# Mutational analysis of an antibody Fv modelled against a head decoration protein

A loop valine, with an aspartate as its neighbour, lay at the centre of the site on the target, a head decoration protein of bacterial source. The binder was an antibody Fv. All structures and outcomes described here were computed, and none was measured.

Target sequence: MENYNPDKLLAGDYPMVTDIVTILTGQNLVRGTLLGKVTATGKYIKCDSAAVDGSQSPQAILSEACDASAADKQAVVFLSGAFNQGAVTFGGADTAATHRSALRDLNIYLKSAV

Starting Fv: VH: EVQLQESGPSLVKPSQTLSLTCSVTGDSITSDDWSWIRKFPGNKLEYMGYISYYGDTGYHPSLKSRISITRDTSKNQYYLQLNSVTTEDTATYYCARGAFEYWGQGTSVTVSS VL: DIVLTQSPATLSVTPGDSVSLSCRASQSVSNKLHWYQQKSHESPRLLIKYASILESGIPSRFSGSGSGTDFTLSINSVETEDFGMYFCQQNKNALLTFGGGTKLEIK

Modelled complex:
Amino acid sequence: MENYNPDKLLAGDYPMVTDIVTILTGQNLVRGTLLGKVTATGKYIKCDSAAVDGSQSPQAILSEACDASAADKQAVVFLSGAFNQGAVTFGGADTAATHRSALRDLNIYLKSAV
Amino acid sequence: EVQLQESGPSLVKPSQTLSLTCSVTGDSITSDDWSWIRKFPGNKLEYMGYISYYGDTGYHPSLKSRISITRDTSKNQYYLQLNSVTTEDTATYYCARGAFEYWGQGTSVTVSS
Amino acid sequence: DIVLTQSPATLSVTPGDSVSLSCRASQSVSNKLHWYQQKSHESPRLLIKYASILESGIPSRFSGSGSGTDFTLSINSVETEDFGMYFCQQNKNALLTFGGGTKLEIK
């Protein structure tokens, strides 16, 4: 996959902090997927507000596509920054509005235009 | 439309195991997370635990030593097993889908000798 | 555990009154606070999700506000069908918890 995309995920100059996390086996995720953390294992999956395992609360944004369908995978994530909300992938029926407040508390800022 | 229905015994003796079934129609249980909640006399609600869409479980710490939540995807059912019950486990038991928009009607369970 | 404390325990009102029910969390739940109504012999009914978003089919006289630790459910001009129990619930983490409830009863 090329690193350049007209619908760029990054939106502005807010400092980004990255980390490496474990993506749970069974996930097949694209760049810009909103992630939550499963409380029992500390592993990350697509954040869906309907979840009850802890991953319903967003924690990070996936920096590059990650195919963990066969096994756990390590992946680089953004812990902070400004992001084009149209380029963020939300789980279930979630939208930017679902998670905007919680993400601002984490210094993750969703922008409506780039 | 998603529907949930609890079934199981209404009377269980102390020290026995309470076993309940939640039958789900209108959606596959592999598409969401599923929970058990109970309401005690006096209207106190307690979250008991879940089984995730990928099959893992999580339990309330006070129940962890005696609770088990399982599922059978071919029957579209999930189950509560609560071991070594006492009179303090007397409650109405509910099954619910993840966002709790959908609840079963509840099943009343009395634990007494 | 995130403890949710609801007050008052009982609220006696006349139809037409406007009321506010309080829910306080022992630690921040950001906007992950939801409100349910439960009438006698019924299952809980979701009213408000994410502190302030009205669930589809719920009358507009219900509204929610707050974030972090302090949350309010407001009912503008209580109707006779509104009497019953009201619970707050948080899903910030995997150990979901409910408040102790507020009983809304006719004066």

Binder residues carry the prefix H: (heavy chain) or L: (light chain), while target residues have none. Numbering is sequential along each chain and follows no antibody scheme.

In the starting model, the central valine, V52, was surrounded by H:D33, H:Y50 and L:L96. In CDR-H2, H:Y53 hydrogen-bonded to Q27 and H:Y54 to D53. The backbone of CDR-L3 bonded to Q56 and S57, and L:Y50 engaged S49. Each variant was built on and compared with the incumbent, the best design up to that point.

## 1. H:Y54V and L:L96F

Predicted affinity decreased sharply when H:Y54V was combined with L:L96F. H:Y54 had rested against L24 and hydrogen-bonded to D53, while L:L96 had contacted V52. The variant could not be placed reliably on the target, so its contacts were unknown. Valine lacks the reach and hydroxyl of tyrosine, and phenylalanine may have crowded V52, but the two effects could not be separated.

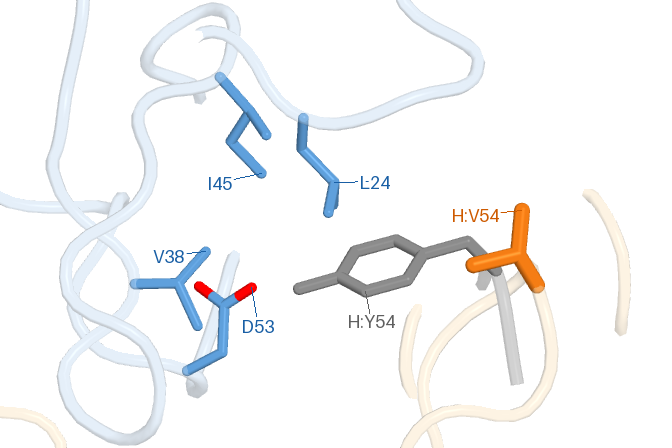
H:Y54V overlaid on the earlier pose near L24, V38, I45 and D53, with the old side chain gray, the new one orange and target residues blue. Throughout, dashed lines are the polar contacts of just the one model drawn; some don't hold up in repeat predictions, and the text doesn't count them.

## 2. H:Y53L and L:L96R

The pair H:Y53L and L:L96R was predicted to be severely damaging. No dependable binding mode emerged. Leucine could not reproduce the hydrogen bond from H:Y53 to Q27, and arginine introduced a charge where L:L96 had met the nonpolar V52. Either change might have been responsible.

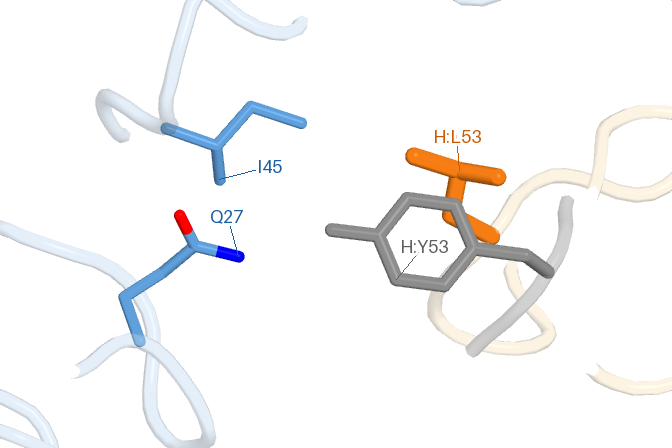
H:Y53L superimposed on the earlier pose, with target residues Q27 and I45.

## 3. L:I53T

The L:I53T variant outperformed the starting design in silico and became the incumbent. Neither isoleucine nor threonine at this CDR-L2 position made a persistent contact with the target. The mutation exchanged a hydrophobic side chain for a smaller, polar one with the same branching, but the contacts did not explain the gain.

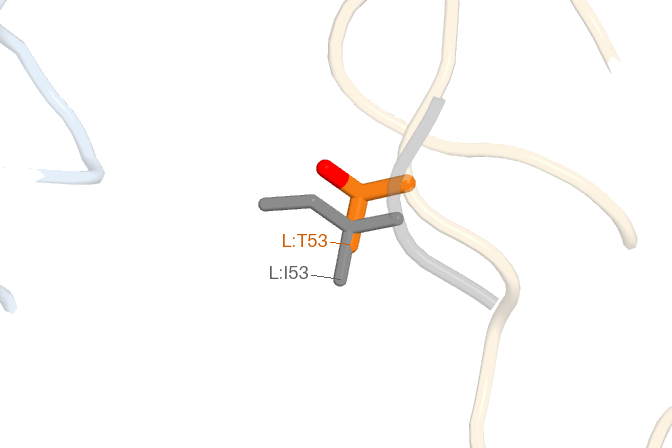
L:I53T, with no target residue near enough to be drawn.

## 4. H:Y50F and H:D56L

Together, H:Y50F and H:D56L were expected to enhance affinity, and both were carried forward. H:F50 lay against V52 and D53 as the tyrosine had, so these contacts did not require the hydroxyl. H:D56 had lacked a stable partner, whereas H:L56 grazed V38 and D53. Elsewhere, L:S30 gained a hydrogen bond to D105, and L:Y50 lost its bond to the S49 backbone. Removing a negative charge near D53 may have helped, although neither mutation was tested alone.

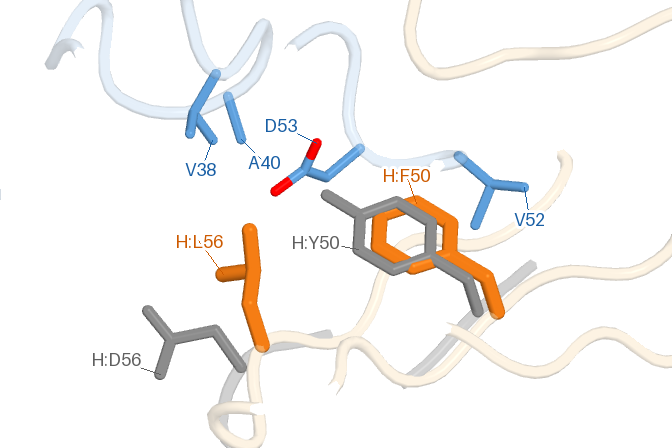
H:Y50F and H:D56L, with target residues V38, A40, V52 and D53.

## 5. L:K92Y and L:N93Y

With L:K92Y and L:N93Y, predicted affinity was much lower. In CDR-L3, L:Y92 kept the backbone hydrogen bond to S57 and also leaned against that residue. L:Y93, however, lost the backbone bond to Q56 and only brushed Q56 and S57. The Fv shifted, losing the contact of L:K32 with S57 and the backbone bond from L:A94 to T39. Adjacent aromatic rings may have been too bulky for a loop that approached the target closely through its main chain.

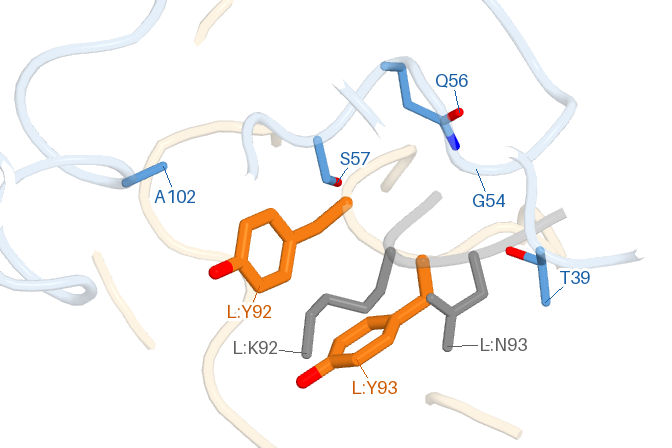
L:K92Y and L:N93Y, with target residues T39, G54, Q56, S57 and A102.

## 6. L:K32A

The single mutation L:K32A was expected to reduce affinity greatly. This CDR-L1 lysine had lain against S57, whereas alanine made no lasting contact. The binding position moved, and the backbone bond from L:A94 to T39 was again lost. The long lysine side chain probably helped to seat the light chain against the target loop.

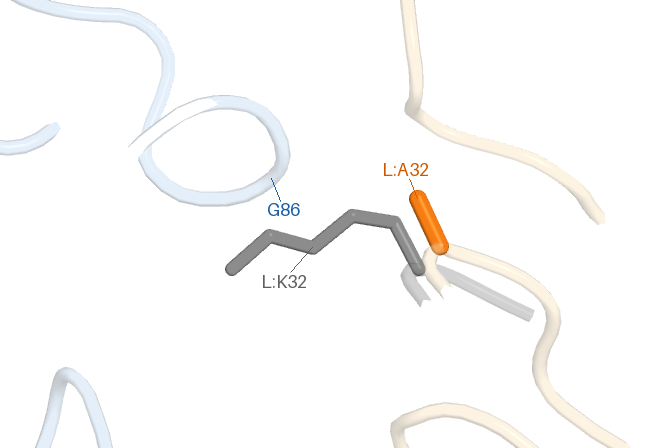
L:K32A, with the old binder overlaid on the new pose and target residue G86 drawn.

## 7. H:Y53S

H:Y53S underperformed the incumbent in silico by a wide margin. The tyrosine had hydrogen-bonded to Q27, and the serine variant yielded no trustworthy arrangement of the complex. Serine retains a hydroxyl but holds it much closer to the backbone, which suggested that the reach or bulk of the ring mattered.

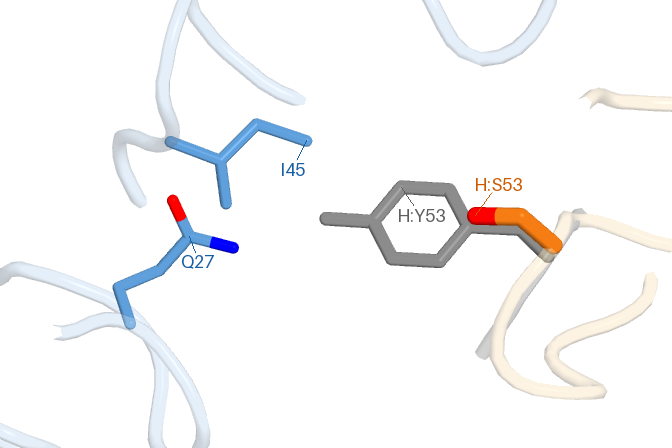
H:Y53S laid over the earlier pose, with target residues Q27 and I45.

## 8. H:D32H

Predicted affinity increased with H:D32H, which joined the incumbent. This CDR-H1 aspartate had made only marginal contact with A50, and the histidine had no consistent partner. Elsewhere, H:Y54 gained a contact with I45. The benefit may therefore have been indirect, arising from better seating of CDR-H2 or from less negative charge facing the loop that carries D53.

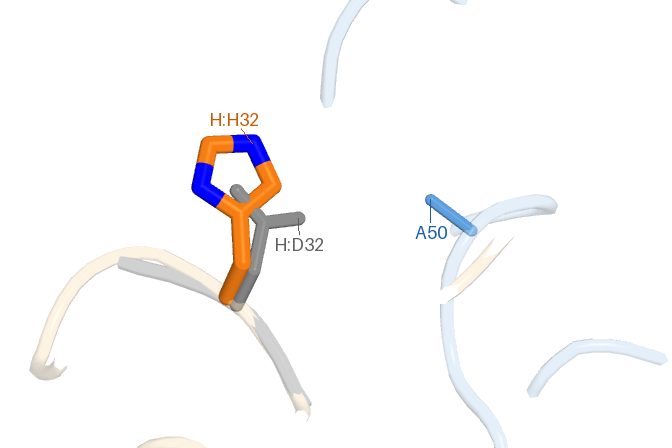
H:D32H, with target residue A50.

## 9. H:Y53G

H:Y53G was predicted to be highly damaging. Glycine lost the hydrogen bond to Q27 and offered no stable contact in its place. The contact of H:Y54 with I45 and the backbone bond from L:A94 to T39 also disappeared, and a new contact between L:N31 and S101 did not compensate. Like the serine variant, this implied that the full tyrosine side chain supported the wider interface.

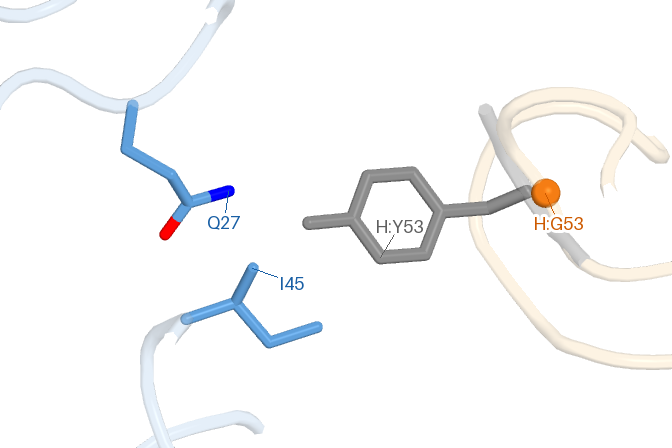
H:Y53G, with target residues Q27 and I45.

## 10. L:S30G

Predicted affinity was essentially unchanged by L:S30G, and the incumbent was retained. By this stage the CDR-L1 serine only skimmed the helical residues A102 and D105, and glycine made no regular contact. These peripheral interactions appeared to contribute little.

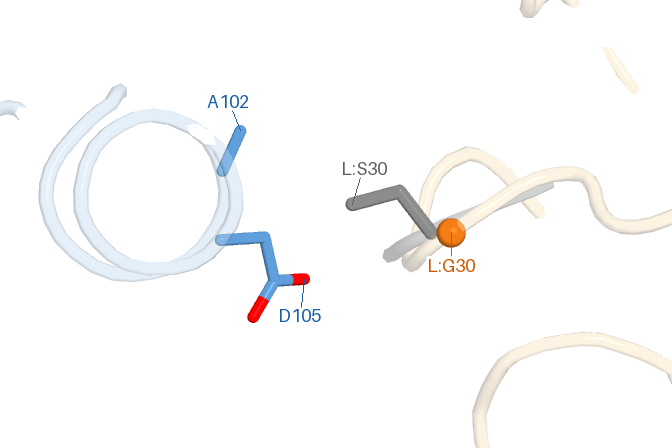
L:S30G, with target residues A102 and D105.

## 11. H:D33G

H:D33G caused a large decrease in predicted affinity. The aspartate had fitted against A51 and V52 and hydrogen-bonded to the V52 backbone, despite lying near the like charge of D53. Glycine kept only a faint contact with V52, and L:L96 lost its own contact with that valine. Any relief of repulsion was apparently outweighed by the looser enclosure of V52.

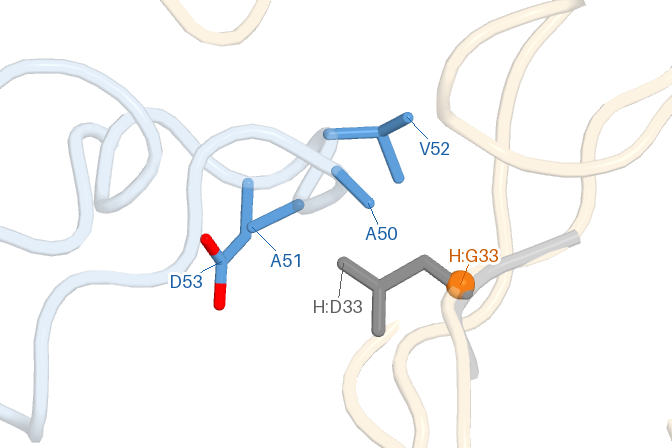
H:D33G, with target residues A50, A51, V52 and D53.

## 12. H:F50V and L:L96V

The variant carrying H:F50V and L:L96V strongly underperformed in silico. H:F50 had covered V52 and D53, and L:L96 had met V52 from the light chain. With valine at both positions, the model did not settle on a credible complex. The shorter side chains were still hydrophobic but probably left the space around V52 unfilled, although their separate contributions remained unknown.

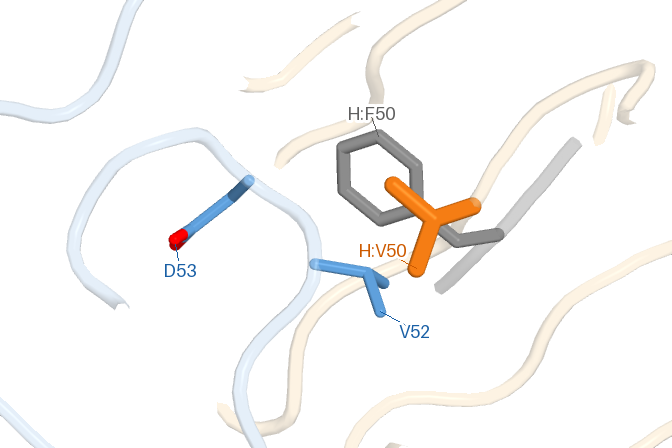
H:F50V, with target residues V52 and D53.

## 13. H:Y54F and H:L56A

Combining H:Y54F with H:L56A was expected to reduce affinity substantially. H:F54 still met L24 but lost both the contact with I45 and the hydrogen bond to D53. H:A56 gave up the light contacts with V38 and D53, and the backbone bond from L:A94 to T39 disappeared. A tyrosine hydroxyl is a good donor to a carboxylate, so its removal was a plausible cause, though the shortening of H:L56 may also have counted.

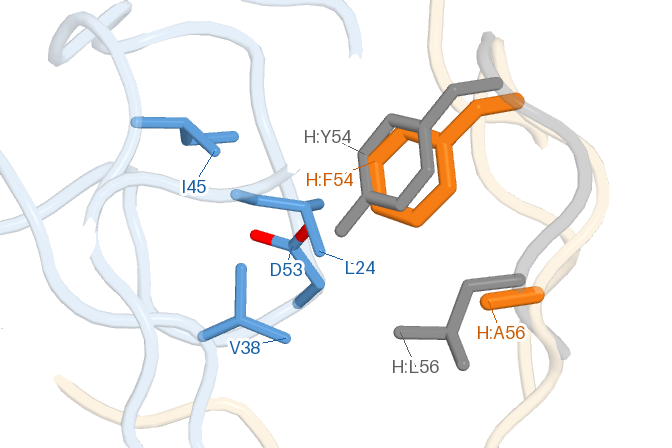
H:Y54F and H:L56A, with target residues L24, V38, I45 and D53.

## 14. H:Y54D and L:Y50V

Predicted affinity was far lower after H:Y54D and L:Y50V. H:Y54 had contacted L24 and I45 and bonded to D53, while L:Y50 in this incumbent bonded to both the side chain and the backbone of S49. The variant's placement was too uncertain to assign contacts. Aspartate would be expected to repel D53 and suit the hydrophobic residues poorly, and the valine side chain cannot form hydrogen bonds, so both mutations were suspect.

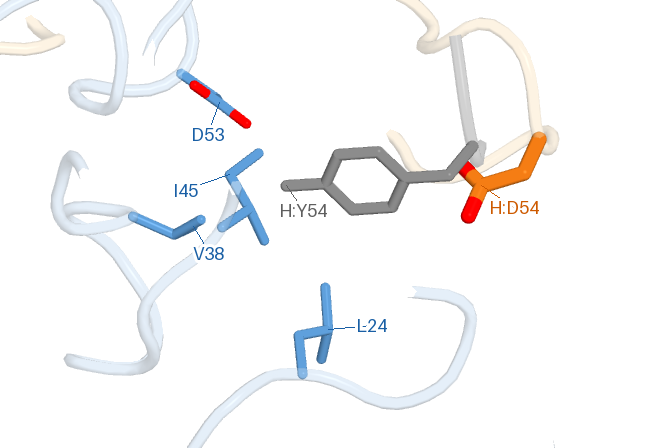
H:Y54D overlaid on the earlier pose, with target residues L24, V38, I45 and D53.

## 15. H:S52T

H:S52T was predicted to be tolerated, with no clear change, and was not adopted. The CDR-H2 serine had scarcely reached D53, whereas threonine, with its extra methyl group, sat against it. A nonpolar contact with a charged residue may have offered little net benefit.

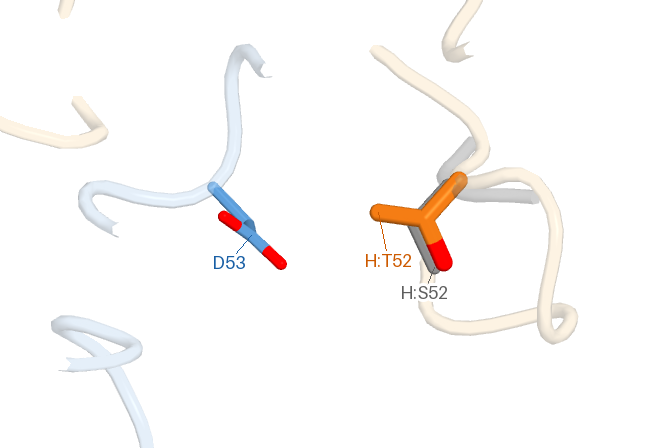
H:S52T, with target residue D53.

## 16. L:L95N

The L:L95N variant performed on a par with the incumbent in silico and did not replace it. The CDR-L3 leucine had made no sustained contact, and asparagine only grazed T39. The acceptance of both hydrophobic and polar side chains suggested a minor role at the interface.

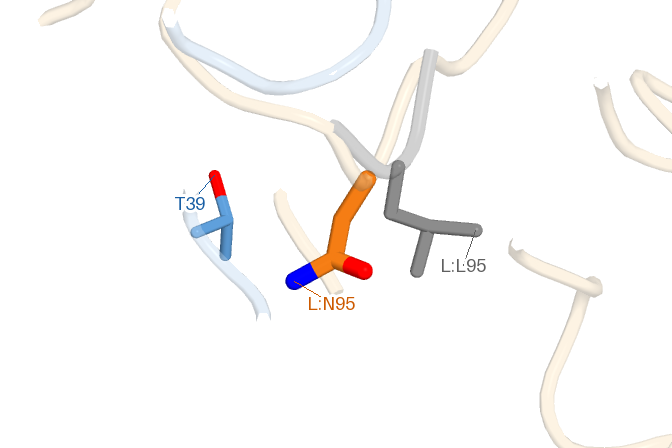
L:L95N, with target residue T39.

## The resulting design and the preferences of the target

The best design combined L:I53T, H:Y50F, H:D56L and H:D32H. Its predicted affinity was much higher than that of the starting Fv, and its interface was modelled with confidence.

Final sequence: VH: EVQLQESGPSLVKPSQTLSLTCSVTGDSITSHDWSWIRKFPGNKLEYMGFISYYGLTGYHPSLKSRISITRDTSKNQYYLQLNSVTTEDTATYYCARGAFEYWGQGTSVTVSS VL: DIVLTQSPATLSVTPGDSVSLSCRASQSVSNKLHWYQQKSHESPRLLIKYASTLESGIPSRFSGSGSGTDFTLSINSVETEDFGMYFCQQNKNALLTFGGGTKLEIK

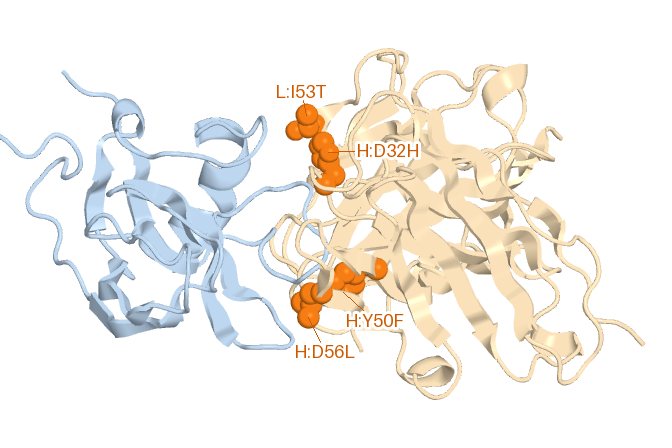
The whole final complex, with the target pale blue, the binder pale orange and the side chains that differ from the start as orange spheres.

The predictions favored a close enclosure of V52, formed by an aromatic ring at H:F50, a leucine at L:L96 and an aspartate at H:D33 that bonded to the valine's backbone. They also favored tyrosines at H:Y53, reaching Q27, and at H:Y54, where the ring met L24 and I45 and the hydroxyl suited D53. On the light chain, the preferred arrangement had the long L:K32 beside Q56 and S57, L:Y50 bonded to S49, and the CDR-L3 backbone close enough to bond to Q56, S57 and T39. The evidence was most direct for H:D33, H:Y53 and L:K32, each of which was mutated alone.

Predicted gains came from variants that preserved this core and altered its margins, in two cases removing an aspartate that made little or no contact. The predictions disfavored shortening the core side chains, as well as combinations that stripped the hydroxyl from H:Y54, placed charge or extra bulk at L:L96, or put aromatic rings at L:K92 and L:N93.